Designing a nanobody against the co-chaperonin GroES

An isoleucine in a loop of GroES from Parachlamydiaceae offers a binder both a hydrophobic side chain to lean on and a backbone to hydrogen-bond with. The starting design, a 124-residue nanobody, uses both. All structures here are modelled, and every binding outcome is predicted from them rather than measured.

Target: MTAKTKIRPLGDRVVVQRAKAATSKGGILLPDSAQEKPREGHVIAAGPGKLSENGQLEPISVKIGDRILFGAYAGTEVKDNEEDYLILSESDILGILS

Starting nanobody: EVQLLESGGGEVQPGGSLRLSCAASGFTLSDYNMSWYRQAPGKQREWVSIIYHSGFTRYAESVKGRFTISRDNAKNTLYLQMSSLRAEDTAVYYCARFDAYEVGWLDDDSYDYWGQGTLVTVKP

Modelled complex:
């Protein structure tokens, strides 16, 4: 099997790999407070969506591979051996970057 | 109509480099998530790398730091630049198109088209 993540998100949740914070070029360290807010990440897994009042599935608005913008404190962190992942709900997503 | 054609395989010495190409036709490559897979003789096929439609990339741990996936959207071609090659990298390498509408990738290969493969042999 060739699974690329270990988490299958439920409902309107997504698994996001957060973009790493930029470090200064030229030797000047930048504090995290100087970083752009909100944060960016990449959707690596997406849930099926949520059920409407009529029981119809309303698919999530993002696709696997989308680059997204979200609030700096949104979501729940999950650590993996190689990378940190973030689980967001659809409402935590501010926008899709093209 | 959808076709994926790999090329660039061959024999190389340990520590050497090769660049694999995957020419795509019948679709716009940059609209899809695209992966490289490989299969060594007698082994299961294993995931190597993915480039998402957004341009973000991920790698299997075994190749991280040595392989680079990329694409040229004008040529509609996917690449895998391989360096610091080792005997265990010997395999047939395949490119594959991910169906962007599939939910999750935890348990399934969600690839709807595969190339025929190109053989890479790293001499002992």
């Amino acid at each position: 099997m060739t699974a690329k993540t270990k988490i299958r998100p439920l409902g309107d949740r997504v698994v996001v790999q957060r973009a790493k914070a930029a470090t200064s070029k030229g030797g000047i360290l930048l504090p995290d407070s100087a970083q752009e807010k909100p944060r960016e990440g990449h959707v690596i897994a997406a849930g099926p969506g949520k059920l409407s009042e009529n029981g119809q599935l309303e698919p999530i608005s993002v696709k696997i591979g989308d680059r997204i913008l979200f609030g700096a404190y949104a979501g729940t962190e999950v650590k993996d051996n190689e990378e940190d992942y973030l689980i967001l709900s659809e409402s935590d997503i501010l926008g899709i970057l093209s | 109509e959808v076709q994926l054609l790999e090329s660039g395989g061959g024999e190389v010495q340990p520590g050497g480099s090769l660049r694999l190409s995957c020419a795509a036709s019948g679709f716009t490559l940059s609209d899809y998530n695209m992966s490289w897979y490989r299969q060594a003789p007698g082994k299961q096929r294993e995931w190597v790398s993915i480039i998402y439609h957004s341009g973000f990339t991920r790698y299997a741990e075994s190749v991280k730091g040595r392989f680079t996936i990329s694409r040229d959207n004008a040529k509609n071609t996917l690449y895998l630049q391989m360096s610091s090659l080792r005997a265990e990298d010997t395999a047939v390498y395949y490119c594959a198109r991910f169906d962007a509408y599939e939910v999750g990738w935890l348990d399934d290969d969600s690839y709807d088209y595969w190339g025929q493969g190109t053989l890479v042999t790293v001499k002992p």

Numbering is sequential along each chain rather than by an antibody scheme, and residues are the binder's unless marked as the target's. The isoleucine is target I64, which meets N33 in CDR1, Y52 in CDR2 and F98 in CDR3. Each candidate is made from the running best, initially the starting design.

Candidate 1 combines N33A, E102D and W105Y. N33 hydrogen-bonds to the backbone of target I64, while in CDR3, E102 grazes that residue and W105 rests on target I44. The candidate ranks lower, and the model cannot place it confidently. Losing the asparagine's hydrogen bond is a plausible cause, though it is not tested alone.

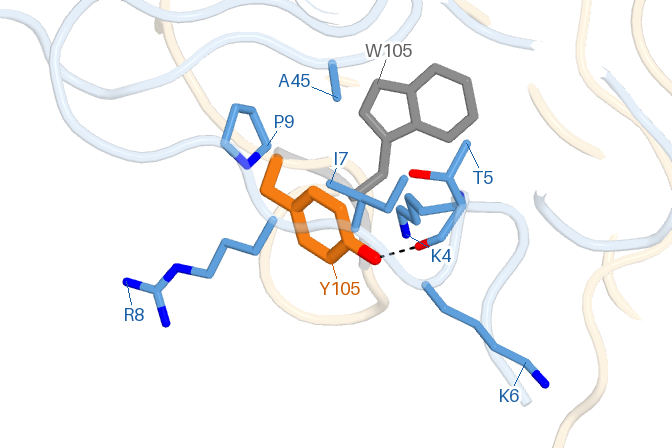
W105Y near target I7, R8 and P9, with the old side chain gray, the new one orange and target residues blue. Each close-up shows one of several predicted models, with close polar atoms joined by dashes; the discussion ignores those that don't recur across predictions.

Candidate 2 carries S54E, R58D and D107F. In CDR2, S54 hydrogen-bonds to the backbone of target G65, and R58 to target Q17 and Y85. D107 in CDR3 has no stable partner. Predicted affinity decreases sharply, and no reliable pose emerges. Aspartate lacks arginine's reach, and the new acids may be repelled near target D66 and E83.

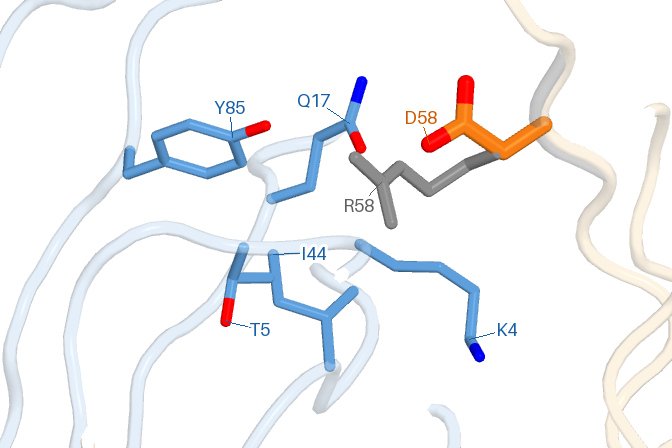
R58D overlaid on the earlier pose, with target Q17, I44 and Y85.

Candidate 3 brings I50W in CDR2, S54T, and Y111Q in CDR3. Of the old residues, only S54 holds the target steadily. The ranking is essentially unchanged, so the starting design stays. T54 keeps the bond to target G65, presumably through its hydroxyl, and W50 reaches target K4. Losses may offset this, as Y52 leaves target I44 and F98 leaves target I64.

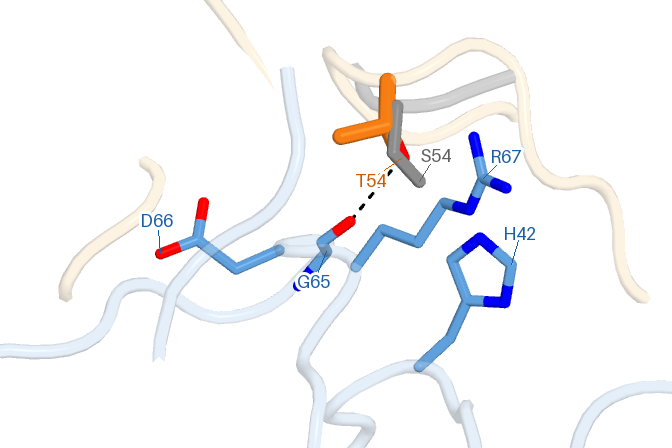
S54T beside target G65 and D66.

Candidate 4 pairs R58F with F98L, replacing the partner of target Q17 and Y85 and a ring lying against target I64. By the model it is far less likely to bind, and its placement is uncertain. Phenylalanine cannot supply arginine's hydrogen bonds, although F98L may share the blame.

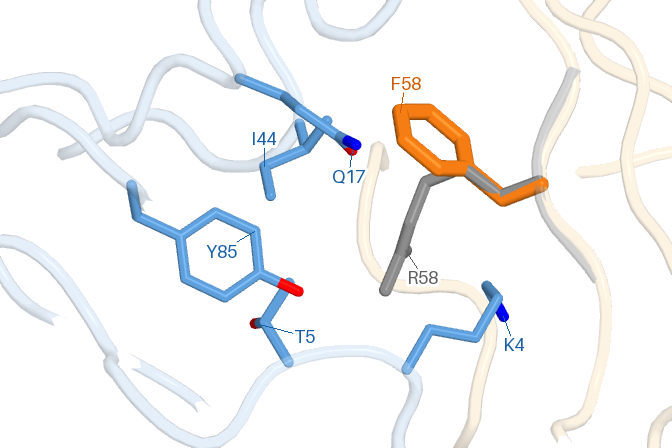
R58F overlaid on the earlier pose, with target Q17, I44 and Y85.

Candidate 5 alters CDR3 with A100P and V103T. A100 brushes target K63, and V103 sits against target G47 and P48. It outperforms the start in silico and becomes the running best. P100 packs against target K63, while T103 has no lasting contact. R58 also gains target I44, and L106 gains target I64. Proline may stiffen the loop in a useful shape, but either substitution could be responsible.

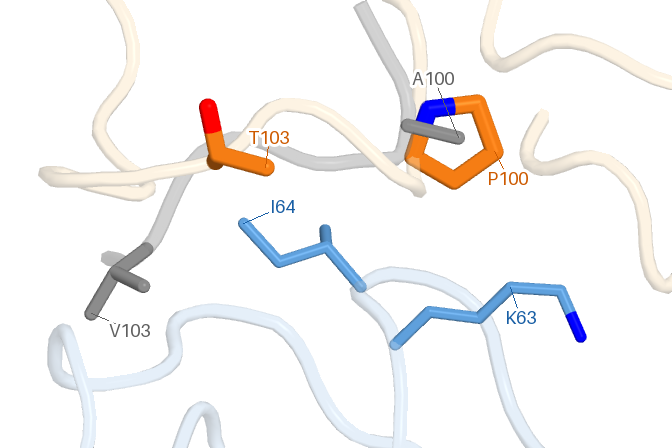
A100P and V103T with target K63 and I64, the old binder overlaid on the new pose.

Candidate 6 introduces G104K and D109G at CDR3 positions without steady target contacts. It ranks far lower and yields no trustworthy pose. Contacts do not explain this, but glycine permits unusual backbone angles, so removing one and adding another may reshape the loop.

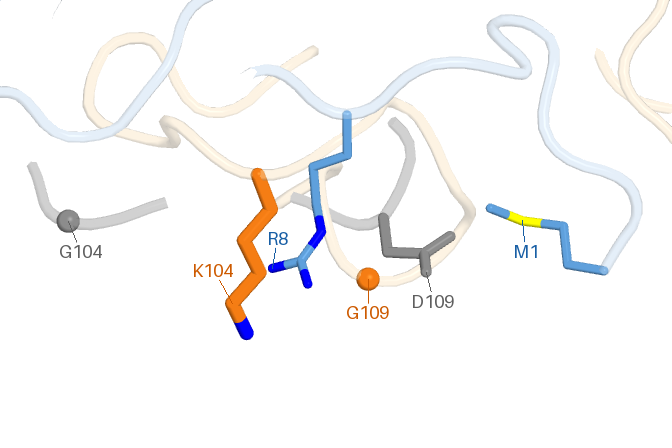
G104K and D109G overlaid on the earlier pose, with target M1 and R8.

Candidate 7 contains F56Q and D108Q. F56 in CDR2 lies against target Q17 and H42, while D108 in CDR3 skims target M1. The pair is expected to hurt greatly, and the model finds no convincing arrangement. Flexible, polar glutamine probably covers these strand residues less well than a flat ring.

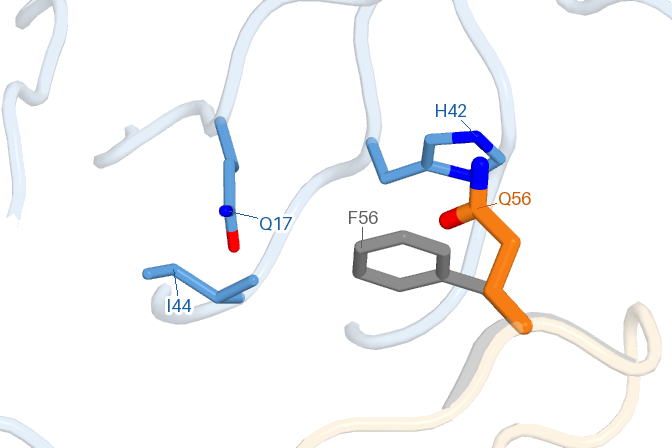
F56Q overlaid on the earlier pose, with target Q17, H42 and I44.

Candidate 8 makes F98E and D109E. F98 leans on target I64, and D109 has no regular partner. Predicted affinity increases, and both substitutions join the running best. E98 forms a salt bridge with target K4, E109 stays unengaged, and L106 loses target I64. The new charge pair is the likeliest explanation, though it is not isolated.

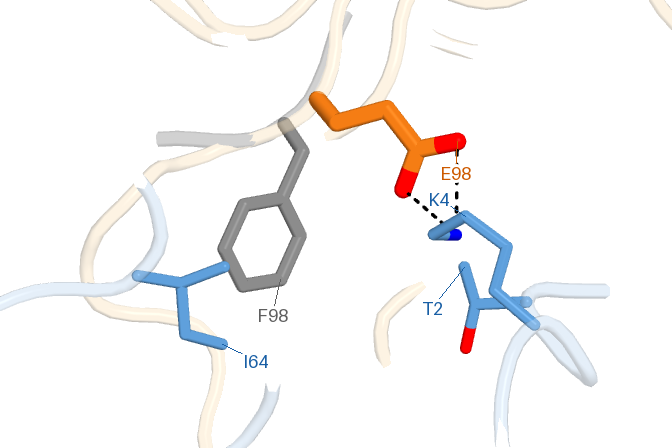
F98E with target T2, K4 and I64.

Candidate 9 combines I50A, Y52L and G104N. I50 by now touches target K4, Y52 spans target I44, I64 and G65, and G104 has no firm contact. The candidate underperforms badly in silico. A50 loses the lysine, L52 retains only target G65, and N104 adds no contact, although W105 picks up target P9. The smaller side chains probably leave the hydrophobic patch poorly covered.

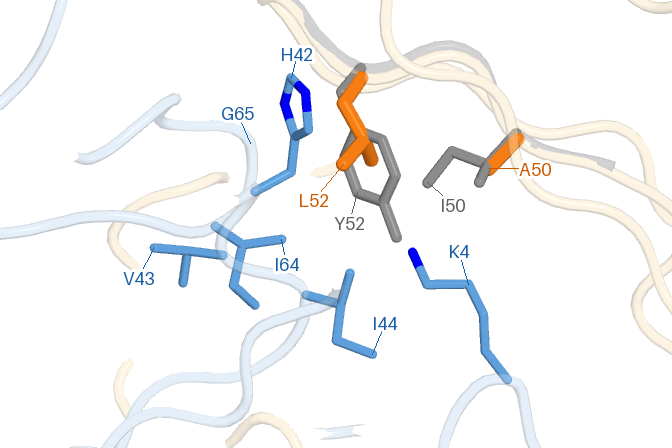
Y52L and I50A with target K4, I44, I64 and G65.

Candidate 10 carries R58K, T103L and D108K. R58 now hydrogen-bonds to target Q17 and the target K4 backbone, rests on target I44 and forms a salt bridge with target E83. T103 lightly touches target A46 to P48, and D108 grazes target M1. The candidate ranks lower. K58 contacts target Q17, Y85 and I44 but lacks the salt bridge and backbone bond. L103 gains a backbone bond to target A46, and K108 has no partner. Positive charge alone may be a poor substitute for arginine's branched head.

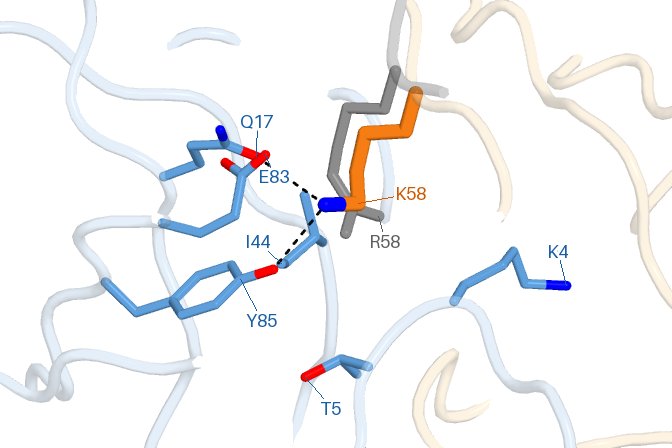
R58K with target K4, Q17, E83 and Y85.

Candidate 11 applies I50T and Y52N to the residues covering target K4, I44, I64 and G65. Predicted affinity falls steeply, with no dependable pose. Together with candidate 9, this suggests that the patch needs large, mostly nonpolar side chains.

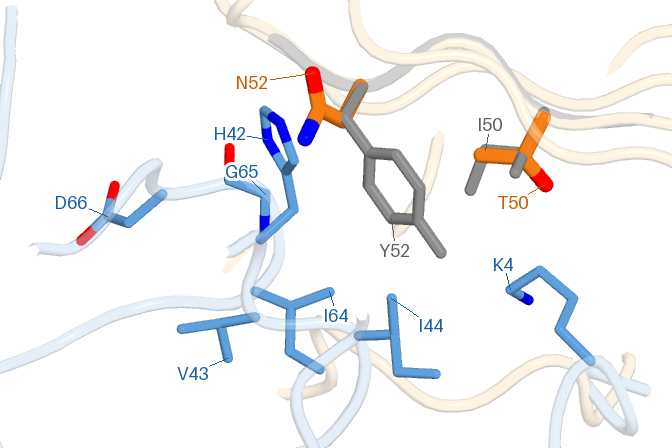
Y52N and I50T overlaid on the earlier pose, with target K4, I44 and I64.

Candidate 12 has N33Y and D108M, changing the residue bonded to the target I64 backbone and one that skims target M1. The model finds it much less likely to bind and cannot settle its position. Tyrosine may be too bulky to make asparagine's bond, which alanine could not make either.

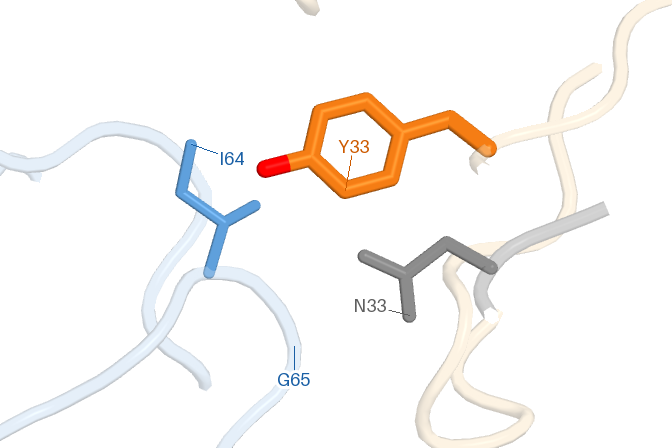
N33Y beside target I64 and G65.

Candidate 13 joins S54T to the reversion T103V. S54 bonds to target G65, and T103 brushes target A46 to P48. Predicted affinity holds about level, and the running best stays. T54 keeps the bond and V103 regains target G47 and P48, while H53 loses its bond to target G65. Both swaps roughly preserve size, which may be why they are tolerated here.

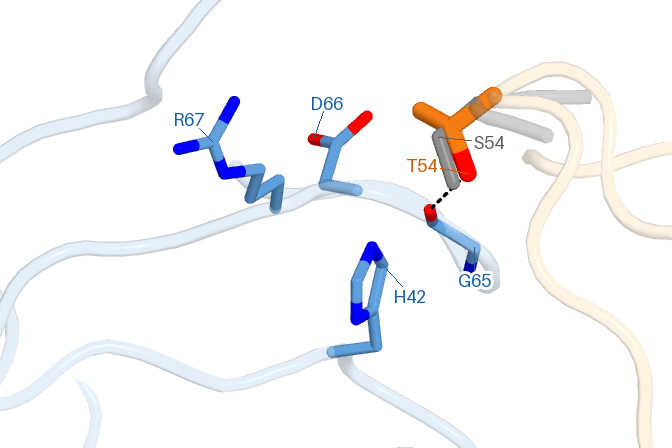
S54T with target H42, G65 and D66.

Candidate 14 brings E102V, W105Y and D108E. E102 grazes target I64, W105 now lies on target R8 and P48, and D108 just reaches target M1. It ranks higher and becomes the running best. The new side chains explain little, since V102 still only grazes target I64 and the others have no steady partner. In the framework, however, Q44 meets target M1, and W47 gains target A3 and a backbone bond with target T2. Closer seating against the target's N-terminus may outweigh small losses at H53 and F56. W105Y also appeared in candidate 1, a reminder that a group's outcome need not apply to each member.

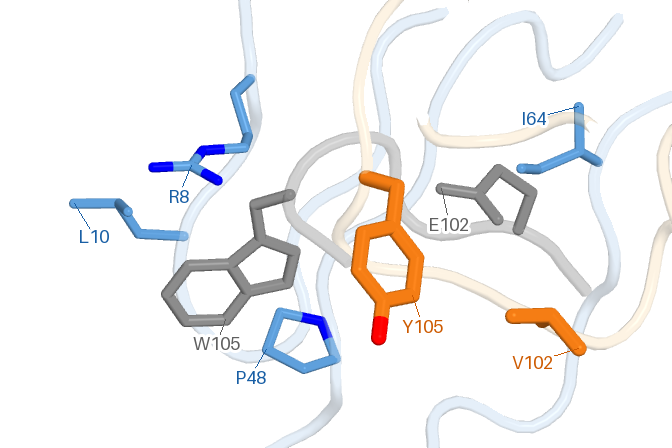
W105Y and E102V with target R8, P48 and I64.

Candidate 15 makes E98L, T103V and L106I. E98 pairs with target K4 and touches target I64. T103 now sits against target A46 and I64 and hydrogen-bonds to the target G47 backbone, while L106 rests on target T5 and R8. The set is expected to hurt severely. L98 only brushes target I64, V103 touches target P48, I106 shifts to target K4 and I64, and W47 loses its backbone bond. The missing salt bridge is a likely cause. T103V was tolerated earlier, but here it also removes a hydrogen bond.

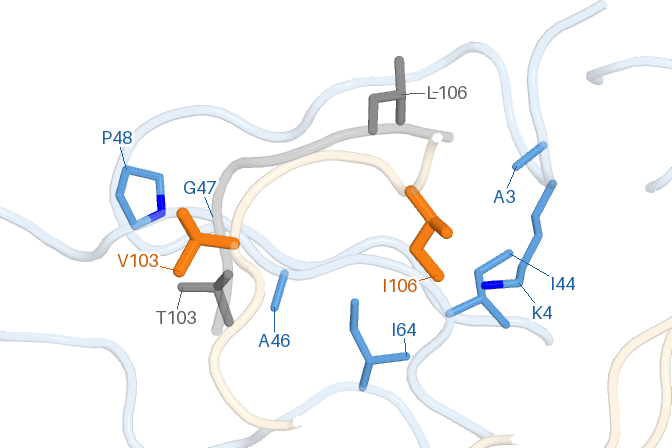
T103V and L106I with target K4, G47, P48 and I64.

Candidate 16 combines Y52N, S54I and T103L. Y52 covers target I44, I64 and G65, while S54 and T103 bond to the backbones of target G65 and G47. It underperforms by a wide margin in silico, without a credible pose. Losing the ring and these hydroxyls probably removes packing and hydrogen bonds together.

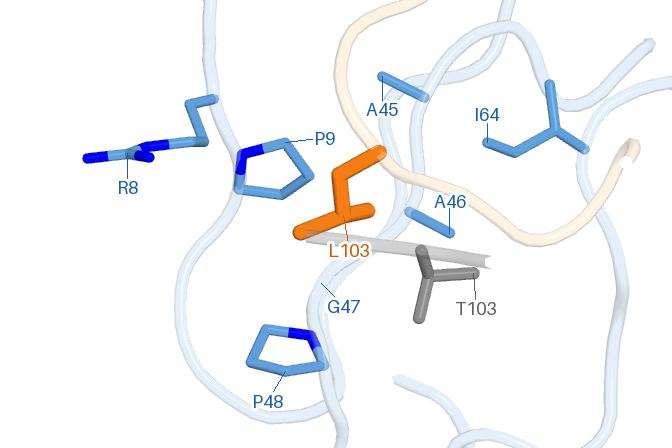
T103L overlaid on the earlier pose, with target A46, G47 and P48.

The overall best is candidate 14, carrying F98E, A100P, E102V, V103T, W105Y, D108E and D109E, all in CDR3. It ranks far higher than the start, and its predicted interface is confident.

Final nanobody: EVQLLESGGGEVQPGGSLRLSCAASGFTLSDYNMSWYRQAPGKQREWVSIIYHSGFTRYAESVKGRFTISRDNAKNTLYLQMSSLRAEDTAVYYCAREDPYVTGYLDEESYDYWGQGTLVTVKP

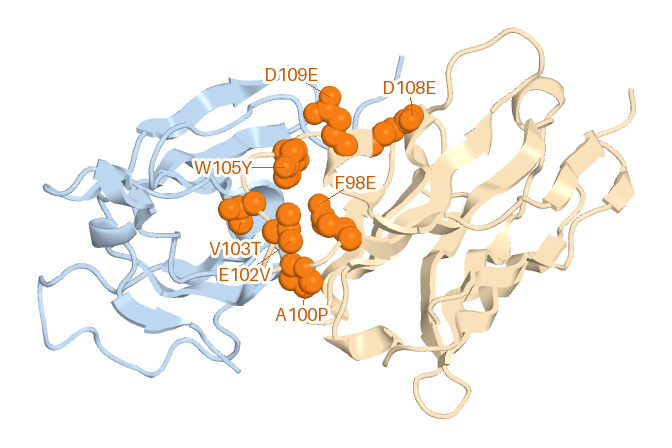
The final complex, with the target pale blue, the binder pale orange and side chains that differ from the start as orange spheres.

The predictions favor aromatic cover from Y52 over target I44, I64 and G65, and from F56 over target H42. Around these rings they favor compact hydrogen-bonding side chains facing the target backbone: asparagine at 33, serine or threonine at 54 and, less certainly, threonine at 103. Charges are best matched, with R58 facing target E83 and E98 facing target K4. P100 against target K63, glycine at 104 and framework contact with the target's N-terminus complete the modelled interface.

The predictions disfavor shrinking 50 and 52, removing the ring at 56, replacing N33, R58 or G104, placing leucine at 98, and giving up the hydroxyl at 54. Because every candidate changes several residues, each of these preferences remains an inference.